The binder covered a surface made mostly of loops, with a short strand and a small acidic helical stretch, on the transcriptional coactivator p15 (PC4) C-terminal domain-containing protein from Desulfobacca acetoxidans. The binder was an antibody Fv of 224 residues, numbered here sequentially along each chain. All structures and binding outcomes were computed predictions, and none was measured.

Target sequence: MVKDHDIQVGEVVKSARQTLRFSLRIFKGTKFIDIRTFSPLTEGGEPKPTAKGVSVPPHLWPEFRKVLARVDKALCEQKWLDEEDLCGDEG

Starting design: VH: EVQLVESGGGLIQPGGSLRLSCAASGLILSENVMHWVRQAPGKGLEWVSVLIQIRNKSYADSVKGRFTISRNNSKNTLYLQMNSLRAEDTAIYYCARTLPTLGLSWGQGTLVTVSS VL: DIQMTQSPSSVSASVGDRVTITCRASQGIGKDLAWYQQKPGKAPQLLIYAASNLQSGVPPRFSGSGSGTDFTLTITSLQPEDFASYYCQQLDDSGILTFGGGTKVEIK

The predicted pose of the binder on its target:
Amino acid sequence: MVKDHDIQVGEVVKSARQTLRFSLRIFKGTKFIDIRTFSPLTEGGEPKPTAKGVSVPPHLWPEFRKVLARVDKALCEQKWLDEEDLCGDEG
Amino acid sequence: EVQLVESGGGLIQPGGSLRLSCAASGLILSENVMHWVRQAPGKGLEWVSVLIQIRNKSYADSVKGRFTISRNNSKNTLYLQMNSLRAEDTAIYYCARTLPTLGLSWGQGTLVTVSS
Amino acid sequence: DIQMTQSPSSVSASVGDRVTITCRASQGIGKDLAWYQQKPGKAPQLLIYAASNLQSGVPPRFSGSGSGTDFTLTITSLQPEDFASYYCQQLDDSGILTFGGGTKVEIK
């Protein structure tokens, strides 16, 4: 029996207070990649997950990555981002 | 263990330039909201700048147009480029990280003295 | 712009005394207030986050309270190591930090 598990992989800063967290989770024996907004509580303490997120089964991840690469191209074609934004080290 | 180590401070004449560095270990800078905060001798704490995201930076009015916050992700280092320095910029400069609980974790600071 | 008004600016006290420091925000900030201790020649250290939560390793003689605009840091039974400067701090939604003017706690 595999116990519930949560491995934080990384975060993207959304705002001064919120992050988008990437995690590998096991919940009731089911493995998934969770991509979810985390927000601080008004009472303090550790940030908590919000309802805004997506869970991706691990076996779908290879195709998910391919589609994400096409998103990069689409962003540049629509001029929402420059290619420099996608490759830059500056914050 | 998370550490923030500032460097690059020193004595500079008015009108000069310095670049401060904040080397981070135990955390990934691009995943954190980072600040510069300064403290003039014998005075209180003054916020200088924040780096939230690649195109989301803010500056105190007293330094706008003269100071630039930036980072190098591959070196995991935060920078403060300070141009057109004035005597009132004399201070200890700290880099600080916003914790998940929204308090700050601080480096030890680096002293900048602007004097003839 | 949120302004933080901290009082008193200094206090003379003896070991064993109770010390109370206040911060007032110019507008409501909920419980988004932190307190720091700074000893001479050292960086500030977080004492209290979210108005009333003790940071790990902080002695229980420190406590924080308040919400909205009025906040208090209390030190019960002051110890020799508590003679330091104290600052309150607020972080707004745009990432701007605002600090109180500081309170120096000195030995009487």

In the starting model, heavy-chain Glu31, Val33 and Gln53 lay along the target strand containing Gly10, Glu11 and Val13. CDR-H2 extended to the target's acidic C-terminal region, while CDR-H3 rested on target Arg17, Pro40 and Pro47. Light-chain Asp32 and Asp93 formed salt bridges with target Arg17. Each candidate was compared with the parent sequence, the best design up to that point.

## Candidate 1: heavy-chain position 54

Changing heavy-chain isoleucine 54 to arginine, in CDR-H2, left the ranking about the same. Ile54 had packed against target Glu90. Arginine kept that contact, formed a salt bridge with target Asp85 and hydrogen-bonded to the backbone of target Asp89, while light-chain Tyr49 settled against target Gly44. A positive charge suited this acidic region, but the added contacts brought no clear predicted gain, and the parent sequence was retained.

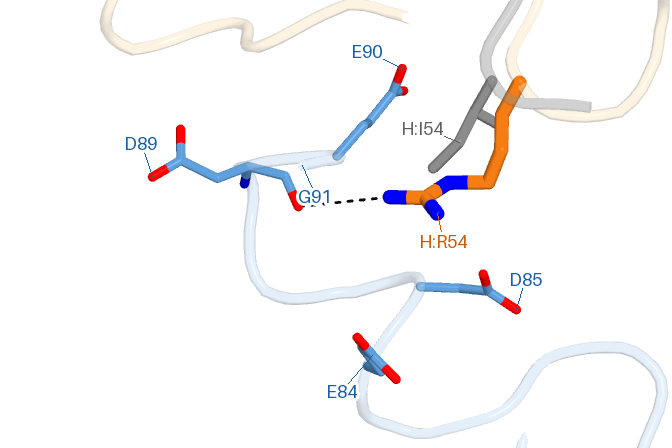
Heavy-chain isoleucine 54 to arginine near target Glu84, Asp85, Asp89 and Glu90, with the old side chain in gray, the new one in orange and target residues in blue. Dashes in these pictures mark polar contacts in a single prediction; the description keeps to bonds found in a majority of the models.

## Candidate 2: heavy-chain position 55

The edit of heavy-chain arginine 55 to proline was disfavored by the calculation and was dropped. Arg55, in CDR-H2, had formed salt bridges with target Asp82 and Asp85, whereas the proline variant could not be placed reliably on the target. Proline removes the charge and also restricts the backbone, so either effect could have been responsible.

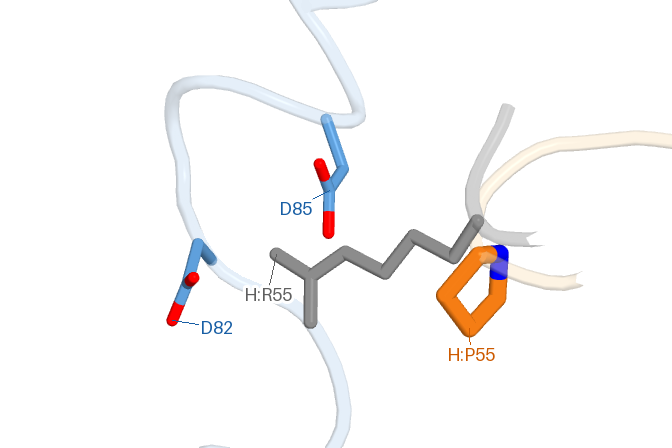
Heavy-chain arginine 55 to proline, with target Asp82 and Asp85.

## Candidate 3: heavy-chain position 52

With heavy-chain isoleucine 52 to leucine, the design was expected to be a stronger binder. Ile52, in CDR-H2, had packed against target Ser15 and Ala16, and leucine kept only the Ala16 contact, so the contacts did not explain the gain. Leucine branches farther from the backbone than isoleucine, which may have let the loop sit more comfortably. This candidate became the parent sequence.

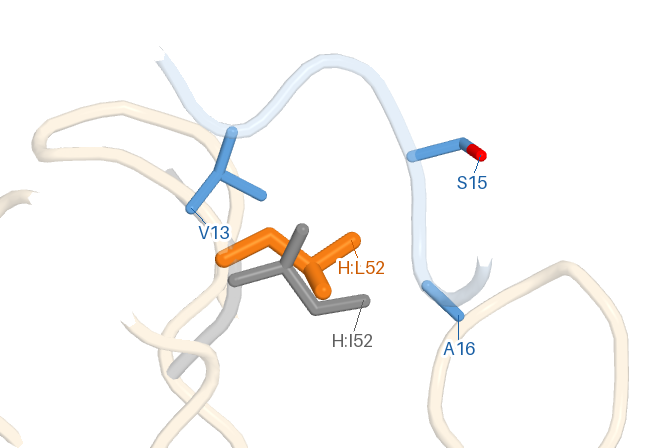
Heavy-chain isoleucine 52 to leucine, beside target Val13, Ser15 and Ala16.

## Candidate 4: heavy-chain position 98

Heavy-chain threonine 98 to leucine, in CDR-H3, ranked worse. Both side chains only grazed target Ala16, but heavy-chain Leu52 lost its packing on that residue. The larger side chain may have disturbed its neighbors without adding a useful contact of its own. Thr98 was kept.

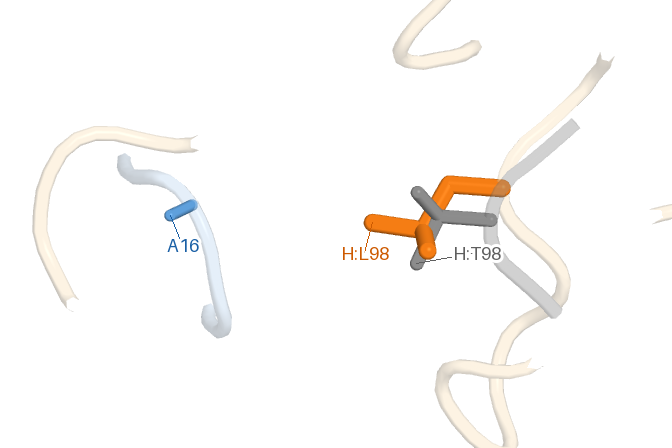
Heavy-chain threonine 98 to leucine, with target Ala16.

## Candidate 5: heavy-chain position 54

Heavy-chain isoleucine 54 to arginine, now made alongside Leu52, was favored by the calculation. In this parent sequence, Ile54 had no consistent contact with the target. Arginine formed salt bridges with target Glu84 and Asp85, packed against Glu84 and Glu90, and made a backbone hydrogen bond to Glu90. Heavy-chain Leu52 shifted from target Ala16 to Val13, and heavy-chain Ser74 gained a backbone hydrogen bond to target Asp89.

The edit was carried forward. It had made no clear difference beside Ile52, so its value apparently depended on the neighboring residue, perhaps because it now replaced an idle side chain.

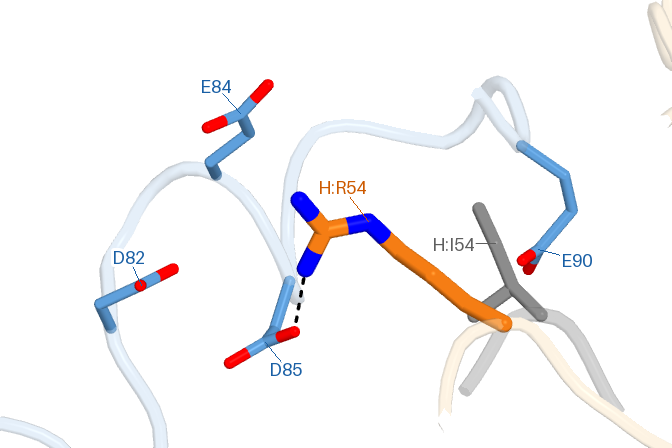
Heavy-chain isoleucine 54 to arginine, with target Asp82, Glu84, Asp85 and Glu90.

## Candidate 6: heavy-chain position 102

The edit of heavy-chain leucine 102 to glutamate was predicted to be severely damaging. Leu102, in CDR-H3, had packed against target Arg17 and Pro40, and with glutamate no dependable binding arrangement emerged. A nearby arginine might seem to invite an acid, but Arg17 already had light-chain Asp32 and Asp93 as partners. The site probably needed nonpolar packing, and burying another charge would have been costly. Leucine stayed.

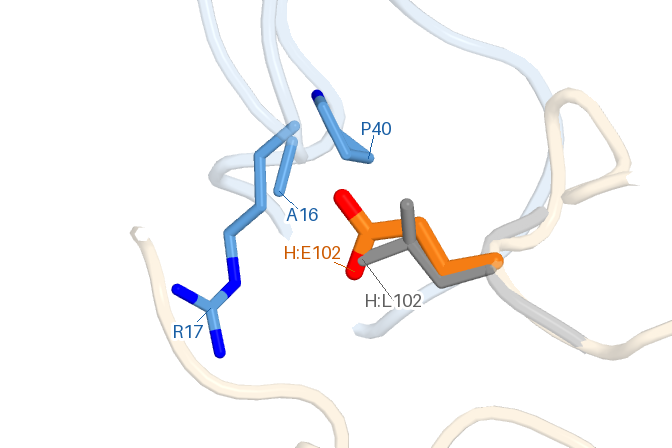
Heavy-chain leucine 102 to glutamate, overlaid on the parent's pose, with target Ala16, Arg17 and Pro40.

## Candidate 7: light-chain position 91

Light-chain leucine 91 to methionine, in CDR-L3, was predicted to be advantageous and entered the parent sequence. Both residues packed against target Ala16 and hydrogen-bonded through their backbone to target Arg17. The only new contact lay elsewhere, between heavy-chain Arg55 and target Leu81. The flexible, unbranched methionine may have allowed a better overall fit, although the local contacts did not show why.

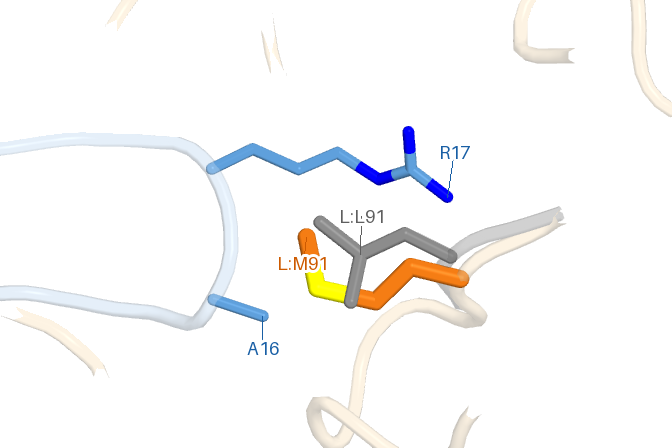
Light-chain leucine 91 to methionine, beside target Ala16 and Arg17.

## Candidate 8: heavy-chain position 53

The calculation was largely indifferent to heavy-chain glutamine 53 to asparagine. Gln53, in CDR-H2, had hydrogen-bonded to the backbone of target Val13. The shorter asparagine lost that bond and only brushed target Gly91, which suggested that the bond was dispensable. The edit was not adopted.

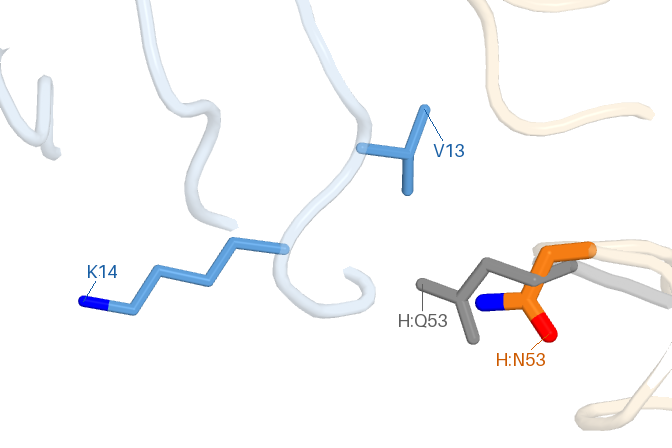
Heavy-chain glutamine 53 to asparagine, with target Val13 and Lys14.

## Candidate 9: light-chain position 31

After light-chain lysine 31 to glutamate, the design was expected to be a weaker binder. Lys31, in CDR-L1, had packed against target Glu43 and formed a salt bridge with it, while glutamate made no lasting contact. Reversing the charge probably turned an attraction to this acidic loop into a repulsion. Lysine was retained.

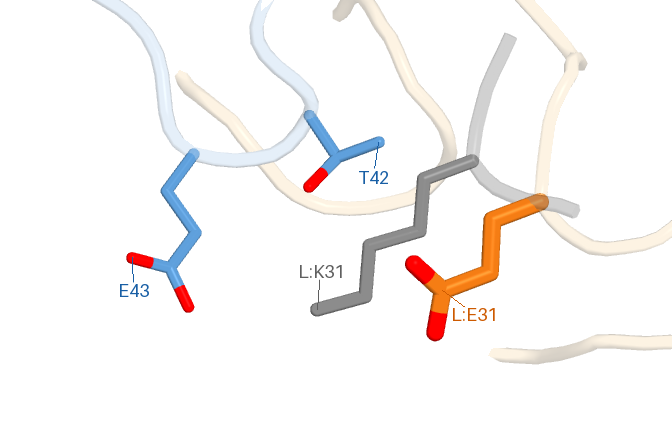
Light-chain lysine 31 to glutamate, near target Thr42 and Glu43.

## Candidate 10: light-chain position 94

Light-chain serine 94 to glutamate was predicted to be tolerated, with no clear gain. Either residue at this CDR-L3 position made only marginal contact with target Ala16, and heavy-chain Leu52 regained its packing there. The new charge found no partner and presumably remained in solvent. The parent sequence was unchanged.

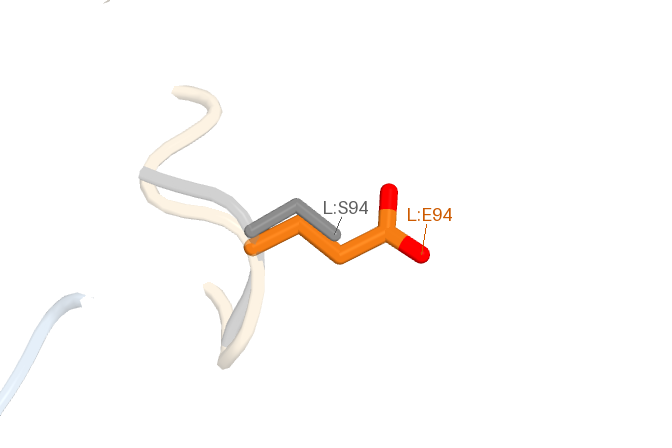
Light-chain serine 94 to glutamate, with no target residue close enough to be drawn.

## Candidate 11: light-chain position 30

The candidate carrying light-chain glycine 30 to serine ranked level with the parent sequence. Gly30, in CDR-L1, had no stable target contact, and serine just reached target Thr42. This edge of the interface seemed to have room for a small side chain but little use for it, and glycine stayed.

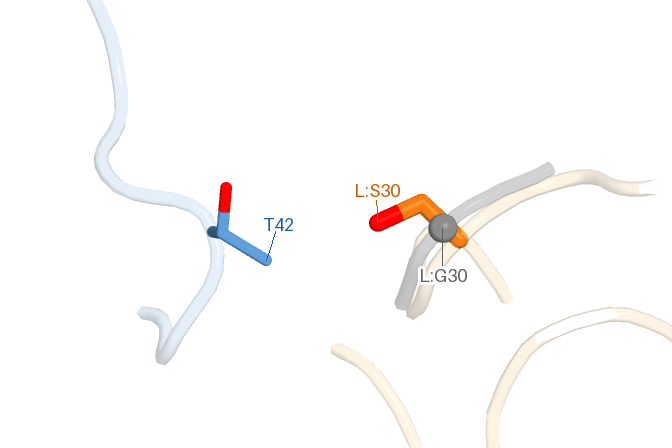
Light-chain glycine 30 to serine, with target Thr42.

## Candidate 12: heavy-chain position 57

Heavy-chain lysine 57 to arginine, in CDR-H2, made little difference to predicted binding. Both residues hydrogen-bonded to the backbone of target Gly91, the last residue of the chain. Heavy-chain Leu52 picked up packing on target Ala16, while heavy-chain Arg55 lost its packing on target Asp85. Either long basic side chain appeared to serve, and lysine was kept.

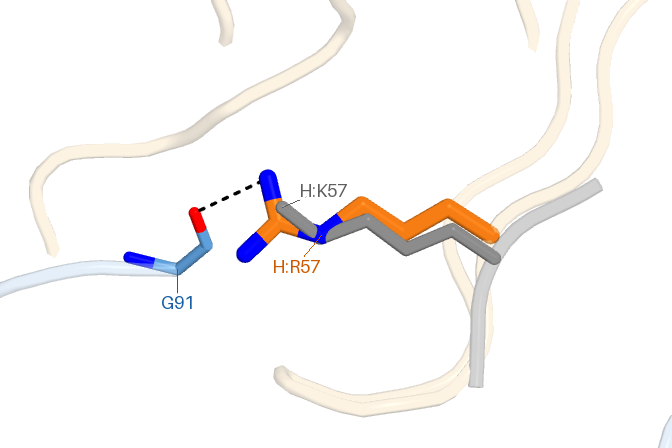
Heavy-chain lysine 57 to arginine, beside target Gly91.

## Candidate 13: heavy-chain position 52

The calculation strongly disfavored heavy-chain leucine 52 to phenylalanine. Leu52 had packed against target Val13, but the phenylalanine variant yielded no trustworthy model of the complex. The rigid aromatic ring was probably too bulky for the space beside the target strand and the loop that follows it. The edit was discarded.

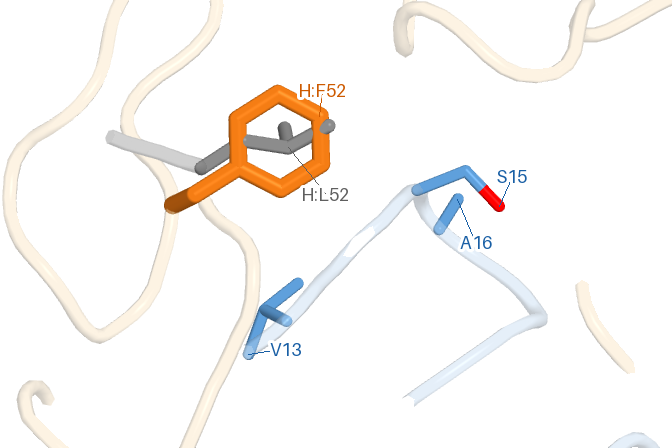
Heavy-chain leucine 52 to phenylalanine, with target Val13, Ser15 and Ala16.

## Candidate 14: light-chain position 95

Light-chain glycine 95 to phenylalanine ranked far worse and was set aside. Gly95, in CDR-L3, had lightly touched target Ala16, and with phenylalanine the binder's placement became uncertain. The ring may have crowded the target, or the loop may have needed a backbone shape that glycine adopts easily. Having little contact did not make this position free to change.

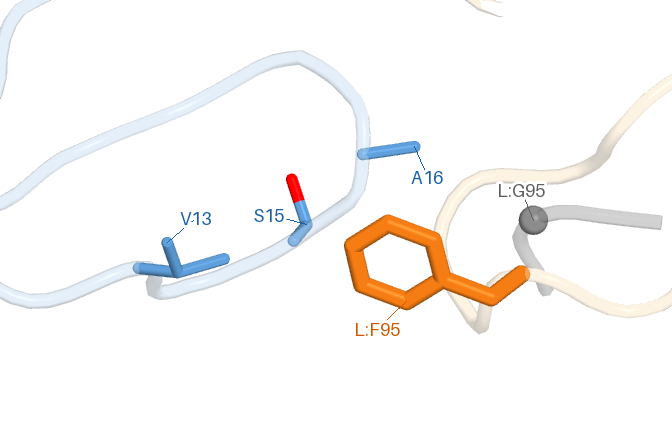
Light-chain glycine 95 to phenylalanine, near target Val13, Ser15 and Ala16.

## Candidate 15: light-chain position 49

Light-chain tyrosine 49 to arginine, a framework edit, was neutral in the calculation. Both side chains skimmed target Gly44 and Gly45, and light-chain Asp92 gained a backbone hydrogen bond to target Arg17. Arginine formed no salt bridge with the acidic residues of the nearby target loop, which may explain the lack of benefit. Tyrosine remained.

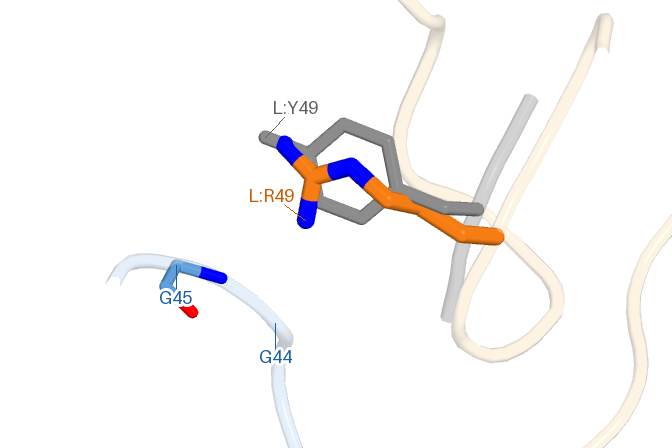
Light-chain tyrosine 49 to arginine, with target Gly44 and Gly45.

## Candidate 16: heavy-chain position 53

With heavy-chain glutamine 53 to threonine, the ranking hardly moved. Threonine gave up the hydrogen bond to the backbone of target Val13 and kept only a faint contact with that residue, while heavy-chain Arg54 gained a salt bridge with target Asp82. As with asparagine, losing the bond carried no clear net cost. Gln53 stayed in the parent sequence.

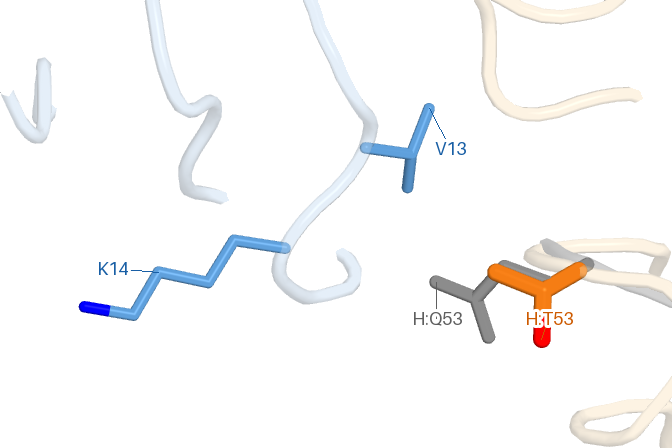
Heavy-chain glutamine 53 to threonine, with target Val13 and Lys14.

## Candidate 17: heavy-chain position 52

Heavy-chain leucine 52 to isoleucine, which restored the starting residue, was expected to give a much weaker binder. The side chain moved from target Val13 back to Ser15 and Ala16. Heavy-chain Val33 lost its packing on Val13, heavy-chain Gln53 lost its hydrogen bond there, and heavy-chain Arg55 no longer packed against target Leu81. These wider losses suggested that the shape of residue 52 set how the surrounding loops met the target. Leucine was kept.

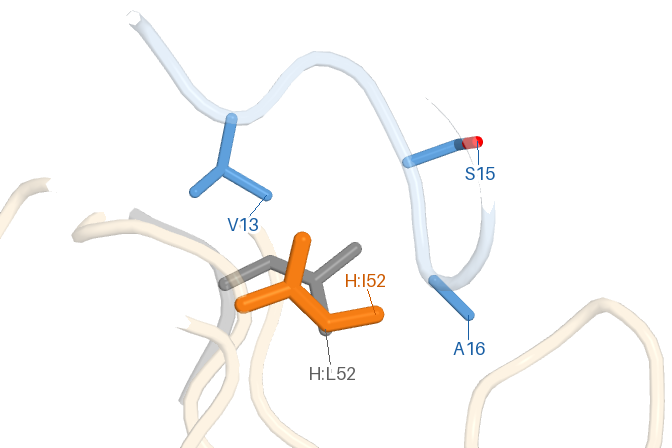
Heavy-chain leucine 52 to isoleucine, beside target Val13, Ser15 and Ala16.

## The resulting design

Candidate 7 was the best overall. It combined heavy-chain isoleucine 52 to leucine, heavy-chain isoleucine 54 to arginine and light-chain leucine 91 to methionine. It ranked far better than the starting design, and its interface was predicted with confidence.

Final design: VH: EVQLVESGGGLIQPGGSLRLSCAASGLILSENVMHWVRQAPGKGLEWVSVLLQRRNKSYADSVKGRFTISRNNSKNTLYLQMNSLRAEDTAIYYCARTLPTLGLSWGQGTLVTVSS VL: DIQMTQSPSSVSASVGDRVTITCRASQGIGKDLAWYQQKPGKAPQLLIYAASNLQSGVPPRFSGSGSGTDFTLTITSLQPEDFASYYCQQMDDSGILTFGGGTKVEIK

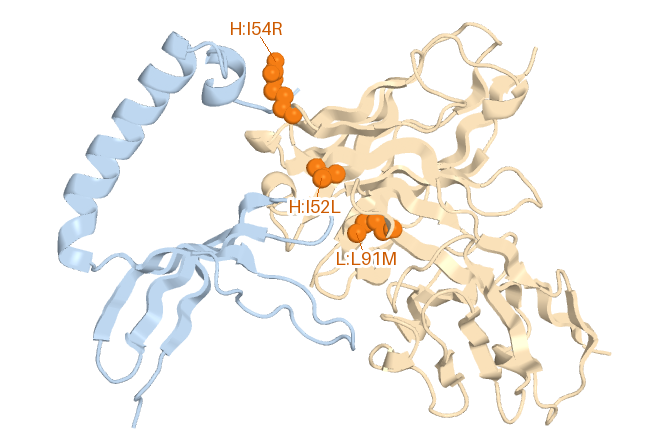
The whole final complex, with the target in pale blue, the binder in pale orange and the side chains that differ from the start as orange spheres.

## What the predictions favored

The predictions favored positive charge facing the target's acidic patches: heavy-chain Arg54 and Arg55 against target Asp82, Glu84 and Asp85, and light-chain Lys31 against target Glu43. Lysine and arginine served equally at heavy-chain position 57. Target Arg17 was held by light-chain Asp32 and Asp93, although these were never varied.

Between the charged patches, the predictions favored nonpolar side chains of the appropriate shape: heavy-chain Leu52 beside Val33 on target Val13, heavy-chain Leu102 on target Arg17 and Pro40, and light-chain Met91 on target Ala16. Heavy-chain position 53 and light-chain positions 30, 49 and 94 accepted the edits tried without clear benefit.

The calculation argued most strongly against isoleucine or phenylalanine at heavy-chain position 52, glutamate at heavy-chain position 102 and phenylalanine in place of light-chain Gly95. It also disfavored proline at heavy-chain position 55, leucine at heavy-chain position 98 and an acid at light-chain position 31.